# Designing a minibinder for a Colwellia thioesterase

The target is the Tol-pal system-associated acyl-CoA thioesterase from Colwellia. The binding site spans two loops and the strands and helix beside them, a surface of basic side chains, small nonpolar residues and exposed backbone.

The target sequence: MPNIKYDYPVRIYYEDTDAGGIVYHTNYLKFCERARTEWLRELNANQSFFLEQNIGLVVRRVEMDNTASAKLDDLLIVTSWISEFKRASLVFTQQISDENNKLICSVVVRIACVNLQLSKPCAIPEKILGALKRVS

The starting design, a helical minibinder of 64 residues: SYDDLSKDAQLEYVLEKSRALAESRGVSEETVQDILAFVAQGFREQGLGANDYKPVVDDWFELQ

Modelled complex:
Amino acid sequence: MPNIKYDYPVRIYYEDTDAGGIVYHTNYLKFCERARTEWLRELNANQSFFLEQNIGLVVRRVEMDNTASAKLDDLLIVTSWISEFKRASLVFTQQISDENNKLICSVVVRIACVNLQLSKPCAIPEKILGALKRVS
Amino acid sequence: SYDDLSKDAQLEYVLEKSRALAESRGVSEETVQDILAFVAQGFREQGLGANDYKPVVDDWFELQ
């Protein structure tokens, strides 16, 4: 069975585009971040919960491959899955497609769990570990 | 066996093994203590089997 996937729709607005109505490619990273945030929220692992425990989810590495353009008023789907799961880090693989399943962008994001007071890695909290394992 | 030990004894075991591994990497005592804190926190949050200390120490180095 392939990895469990989470779909997040994004409508392209003027603010996302250049003067020609083409999405600035760096905005795809913002869409991906929203998708990860909303997926973690559904898993009871929202960012505010982590911050209350003085824990941050810090992006350590991003790899991005842009294969096609998106334009104003497109409806994009960010599809996300956890492609690697370790005790103190995880990797999201994310693909952005249009409504016709045309691949627009692929992103691989390595995230580390960090104690924000100490600025040092820490293990993913037990409270959310089960939910992450079930979707990994 | 490890699984028969109390939680305190299990923690002591994995910390002893982790210290030896960290020292073999030639890092400072401050870094050894950082690694032990990471291992201890991982034990408390996720539990560790007898051999889990090695990948945990390796993960610490990878995350630097």

Every structure and binding effect here is predicted by computation, and none is measured in a laboratory. At the start, the binder's second helix lies along the target's K120–E126 stretch, and its third helix reaches the target's K86–A88 loop. Each mutant is built from, and compared with, the best design so far, which we call the reference. Edits always belong to the binder.

## 1. D34R/Q41S

In the second helix, D34 forms a salt bridge with target K120, while Q41 rests against target C122 and A123 and hydrogen-bonds to the latter's backbone. What happens if we reverse the charge at 34 and shorten 41?

The mutant is predicted to bind more weakly. It has no reliable placement on the target, so repulsion between R34 and target K120 is only a guess.

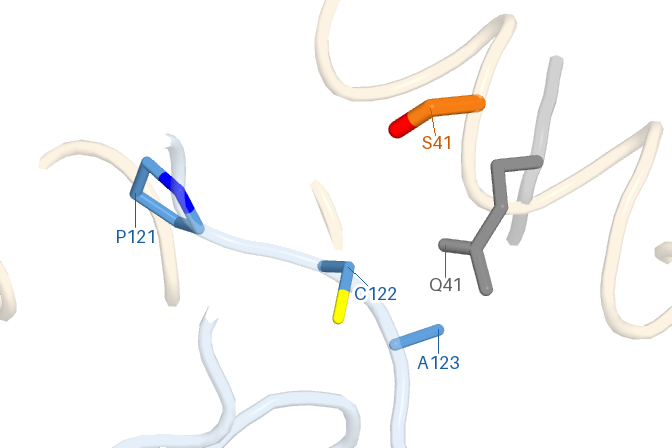
Q41S near target P121, C122 and A123, with the old side chain gray, the new one orange and target residues blue. Here and below, any dashes link polar atoms that lie close in one sampled model; the text counts only contacts that most of the models share.

## 2. D59E/E62M

In the third helix, D59 only grazes target K86 and R87, and E62 pairs with target K86. How does a longer acid at 59 fare alongside methionine at 62?

This mutant ranks far higher and becomes the reference. E59 lies against target K86 and A88, hydrogen-bonding to the backbone of target R87, A88 and S89 and to the S89 side chain. M62 rests on target K86. The extra methylene plausibly lets the carboxylate reach the loop backbone, though either edit may contribute.

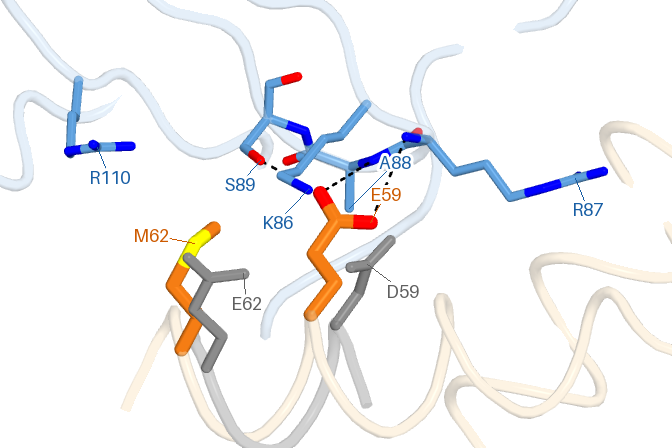
D59E/E62M beside target K86–S89 and R110.

## 3. E45I/L63M

E45 touches target A123 and P125 and hydrogen-bonds to the backbone of target E126. L63 nestles against target S89, A112 and P121, its backbone bonding to target R60. Will isoleucine and methionine suit these places?

The calculation strongly disfavors the pair and yields no dependable complex. Isoleucine cannot make a side-chain hydrogen bond, and flexible methionine may fit less snugly than leucine.

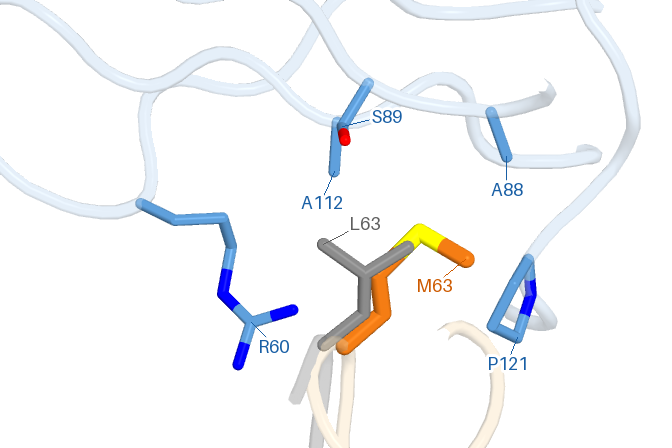
L63M among target R60, A88, S89, A112 and P121.

## 4. F38Y/Q64R

F38 covers target A88, P121 and C122, and the terminal Q64 bonds through its backbone to target R60. What do an added hydroxyl and a positive charge do?

They are expected to reduce affinity sharply, and the binding geometry is uncertain. The hydroxyl may be hard to bury on a nonpolar patch, and R64 may repel target R60.

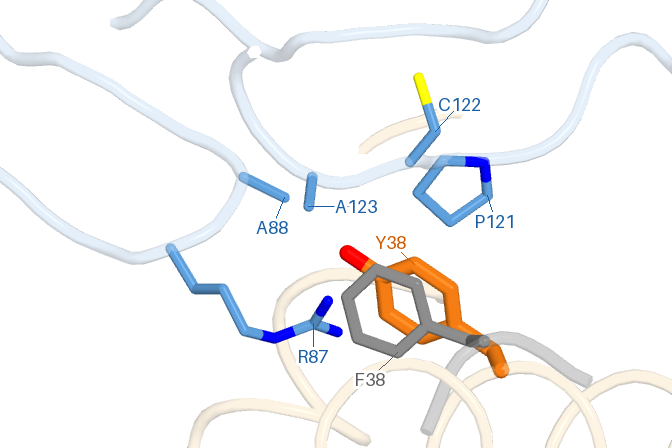
F38Y with target R87, A88 and P121–A123.

## 5. F38V/D52G

Suppose the F38 ring on that same patch shrinks to valine, while D52, which forms a salt bridge with target R87, becomes glycine. Where does this mutant rank?

It ranks far lower, with no trustworthy model of the complex. Reduced nonpolar contact, a missing salt bridge and a third helix loosened by glycine are all possible causes.

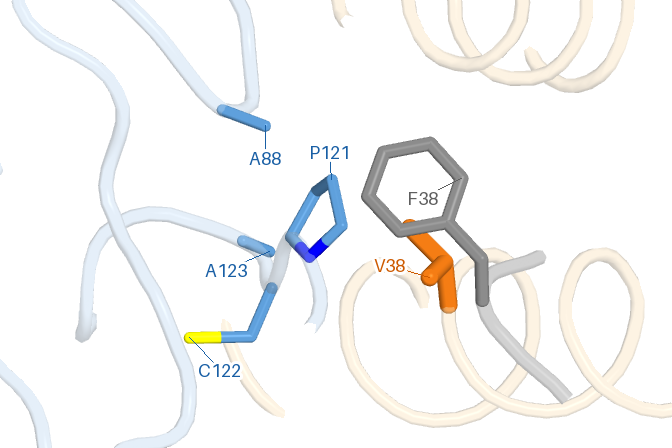
F38V with target A88 and P121–A123.

## 6. E45Y/E59F

E45 hydrogen-bonds to the target backbone at E126, and E59 does so along target R87–S89. How does the site respond to aromatic rings at both positions?

Predicted binding is much weaker, and no clear arrangement emerges. Neither ring reproduces a carboxylate's shape or hydrogen bonding, which probably matters against exposed backbone.

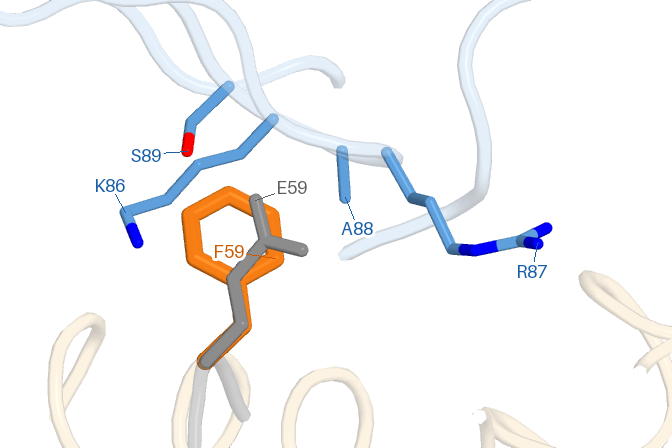
E59F, laid onto the reference's pose, beside target K86–S89.

## 7. Q46E/E59R

Q46 touches target R87, A123 and L129, bonding to the R87 side chain and the backbone of target R87 and I124. What if it becomes an acid while E59, at the target's R87–S89 backbone, becomes a base?

The mutant is heavily disfavored, and its contacts cannot be read reliably. A likely explanation is that glutamate lacks the hydrogen-bond donor of Q46, while arginine cannot accept bonds as E59 does.

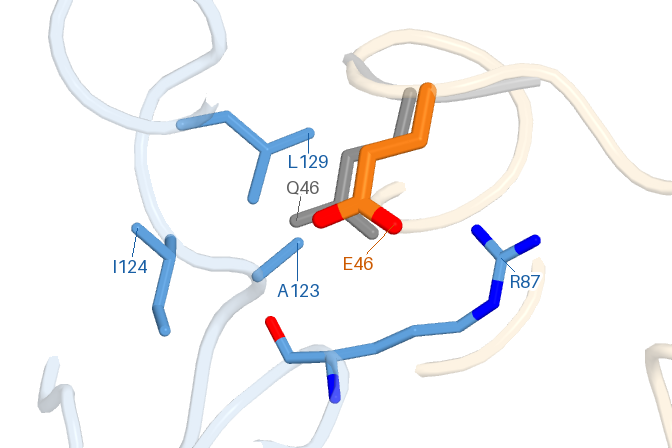
Q46E, laid onto the reference's pose, among target R87, A123, I124 and L129.

## 8. E45I/L48E

L48, in a binder loop, leans on target R87, and E45 bonds to the backbone of target E126. What comes of moving the acid from 45 to 48?

The mutant ranks lower. E48 forms a salt bridge with target R87, but Q46 loses its hydrogen bonds to that residue, and I45 touches target E126 without the backbone bond. The new charge pair seems not to repay these losses.

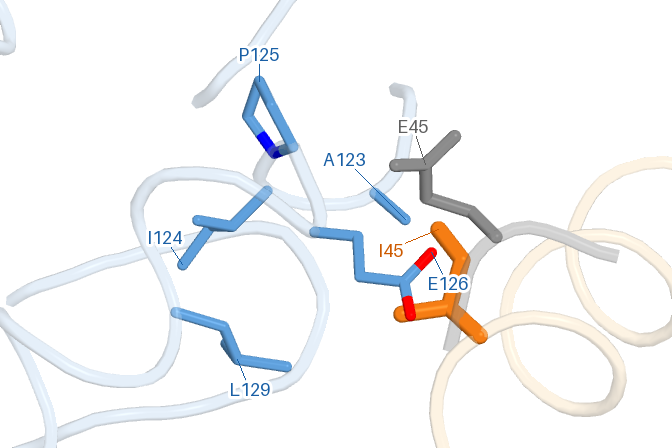
E45I beside target A123–E126 and L129.

## 9. D34E/F38W

D34 pairs with target K120, and F38 sits on target A88, P121 and C122. What if each keeps its chemical class but grows?

A large drop in affinity is predicted, with no settled binding mode. Tryptophan may be too bulky for the patch, although the longer acid could share the blame.

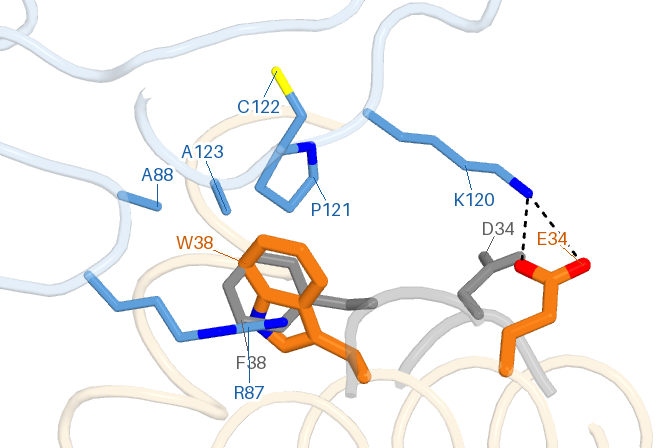
D34E/F38W near target R87, A88 and K120–A123.

## 10. R25K/Q41D

R25, in the first helix, makes no lasting contact with the target. Q41 meets target C122 and A123, bonding to the A123 backbone. Do lysine and aspartate change the ranking?

The mutant is predicted to bind more tightly and is our new reference. D41 keeps the backbone bond and the contact with target C122, E45 gains contact with target E126, and K25 remains unengaged. A short acid may suit this backbone, but the contacts do not clearly explain the gain.

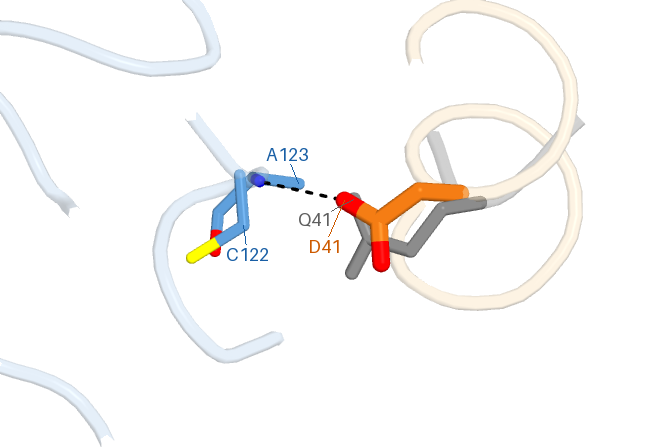
Q41D beside target C122 and A123.

## 11. E59A/L63F

E59 bonds to target R87–S89, while the L63 side chain lies against target A112 and P121. What follows from trimming the first and enlarging the second?

The result ranks far below the reference and cannot be placed with confidence. Alanine gives up the carboxylate's hydrogen bonds, and phenylalanine may crowd its neighbors.

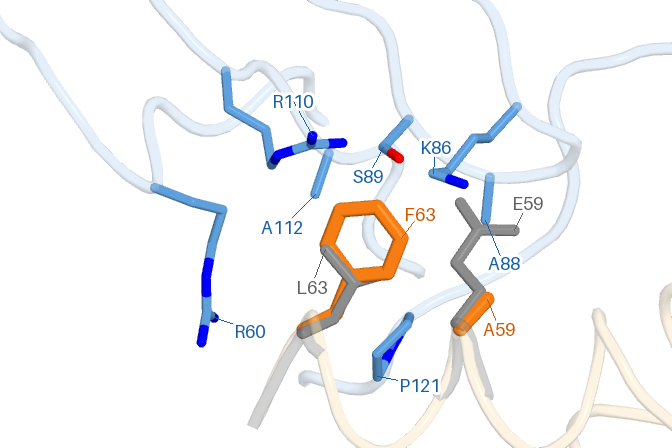
E59A/L63F, laid onto the reference's pose, near target R60, K86, A88, S89, R110, A112 and P121.

## 12. E16T/M62E

E16, in the first helix, has no regular partner on the target, and M62 now touches target K86 and R110. How do threonine at 16 and glutamate at 62 compare?

Together they are expected to reduce affinity. E62 forms a salt bridge with target K86 but does not contact target R110, T16 stays unengaged, and E45 loses its packing against target E126. The cost could lie in those lost contacts or in threonine's poorer fit to a helix.

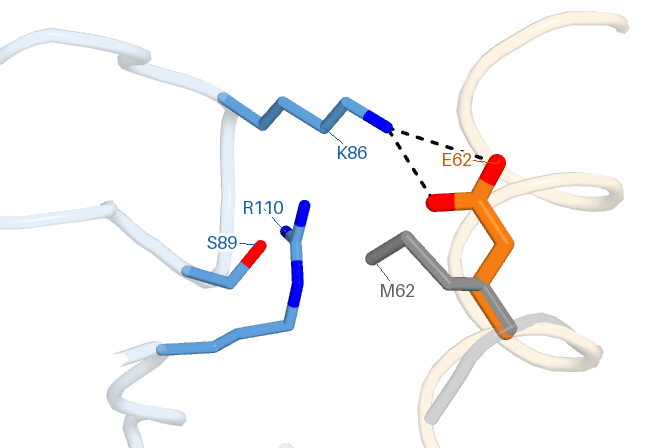
M62E beside target K86, S89 and R110.

## 13. D41S/M62L

D41 touches target C122 and bonds to the backbone of target A123, while M62 lies on target K86 and R110. What do serine and leucine make of these roles?

The calculation disfavors this mutant, although both new residues keep those contacts. Elsewhere, E45 and Q46 lose some packing while D34 and L63 gain some, so the contacts offer no clear cause.

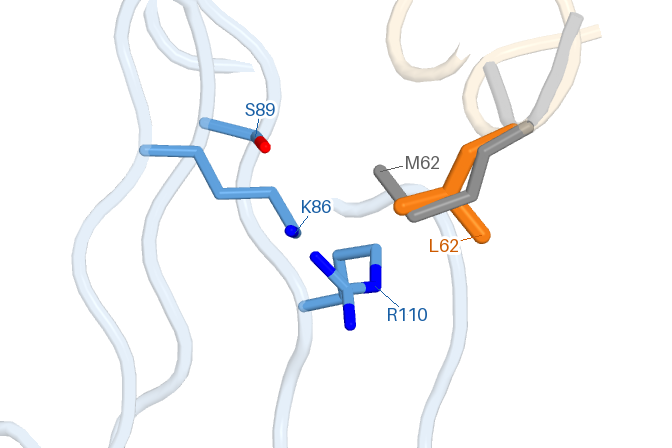
M62L beside target K86, S89 and R110.

## 14. Q46L/M62L

Q46 links the backbones of target R87 and I124. What happens when leucine replaces both it and M62, the neighbor of target K86 and R110?

Much weaker binding is predicted, and the complex is poorly defined. The previous mutant also carries M62L and suffers less, which suggests that losing the Q46 amide is costly.

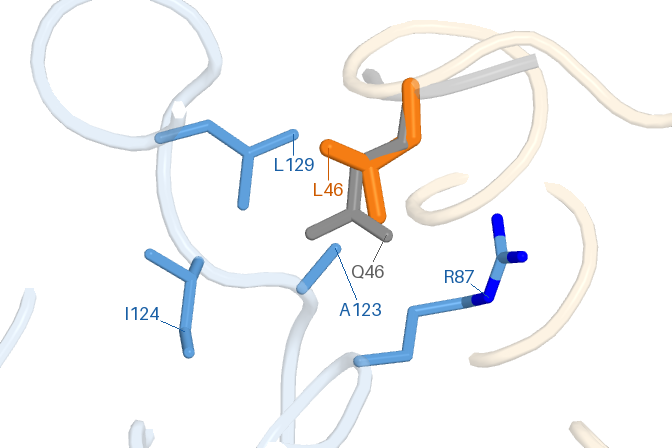
Q46L among target R87, A123, I124 and L129.

## 15. G47A/E59R

The backbone of loop residue G47 bonds to target R87, and E59 bonds along target R87–S89. How does a methyl group at 47 combine with arginine at 59?

This pair falls far down the ranking, without a credible bound structure. Alanine may strain the binder's turn, and arginine would bring positive charge toward target K86 and R87.

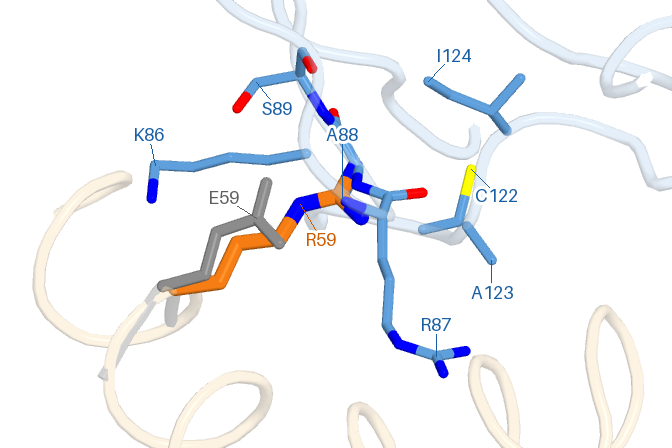
E59R, laid onto the reference's pose, near target K86–S89 and C122–I124.

## 16. L48P/E59K

L48 rests on target R87, and E59 engages the backbone of the same target loop. What should we expect from proline and lysine?

Affinity is expected to fall steeply, and the binder's position is unresolved. Lysine, like arginine, cannot accept the backbone's hydrogen bonds, and proline may distort the binder's loop.

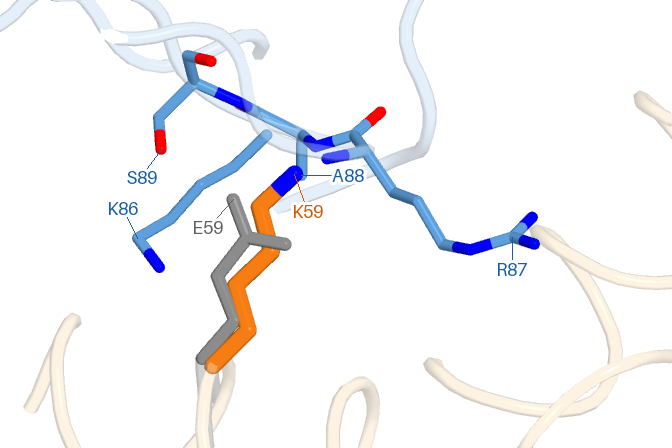
E59K, laid onto the reference's pose, beside target K86–S89.

## 17. G42I/M62E

G42, in the second helix, just brushes target A123, and M62 contacts target K86 and R110. What does a branched side chain at 42 do together with glutamate at 62?

The calculation strongly favors this mutant, which becomes the reference. I42 fits against target R87 and A123, and E62 forms salt bridges with target K86 and R110. E59 gains packing against target R87 as L48 loses it. Since M62E ranks lower when paired with E16T, I42 is the likelier driver, perhaps by filling a gap and steadying the helix, but neither edit is tested alone.

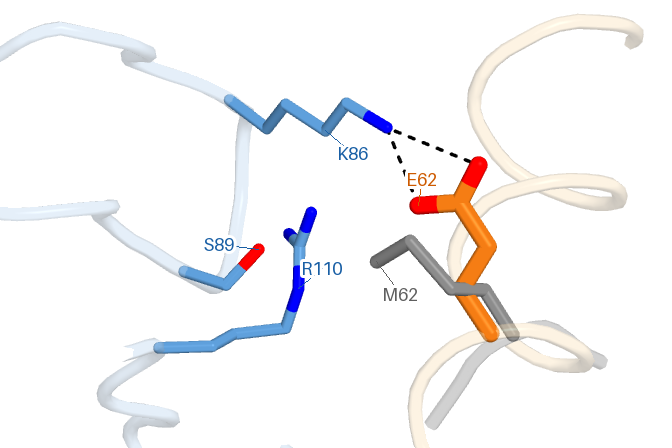
M62E with target K86, S89 and R110.

## What this target wants from a binder

Mutant 17 is the best overall and ranks far above the start, with a confidently predicted interface. It carries R25K/Q41D/G42I/D59E, with position 62 back at its original glutamate.

The final sequence: SYDDLSKDAQLEYVLEKSRALAESKGVSEETVQDILAFVADIFREQGLGANDYKPVVDEWFELQ

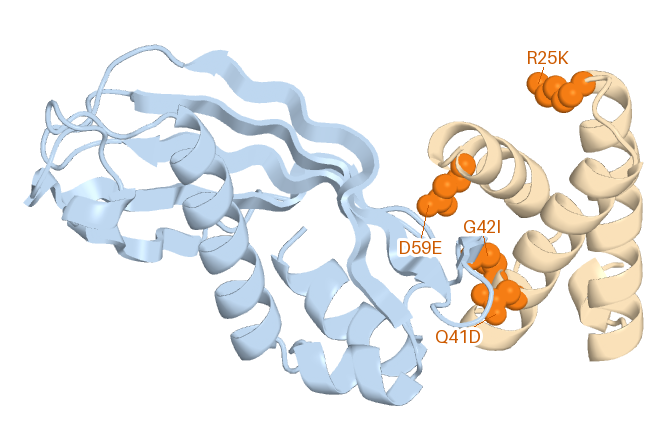
The whole final complex, with the target pale blue, the binder pale orange and side chains that differ from the start as orange spheres.

The predictions favor polar side chains that reach the target's exposed backbone. Glutamate at 59 meets target R87–S89, glutamine at 46 spans target R87 and I124, aspartate at 41 meets target A123, and glutamate at 45 meets target E126.

They also favor nonpolar residues of fitting size: phenylalanine at 38 on target A88, P121 and C122, isoleucine at 42 against target R87 and A123, and leucine at 63 on target A112 and P121. Around these, acids at 34, 52 and 62 pair with the target's lysines and arginines, although methionine also serves at 62.

Because the edits come in pairs, warnings about single positions are inferences. The calculations disfavor mutants that make 59 basic or nonpolar, replace the amide at 46 or the acid at 45, or reshape 38 or 63. They also caution against adding a salt bridge at the expense of hydrogen bonds to the target's backbone.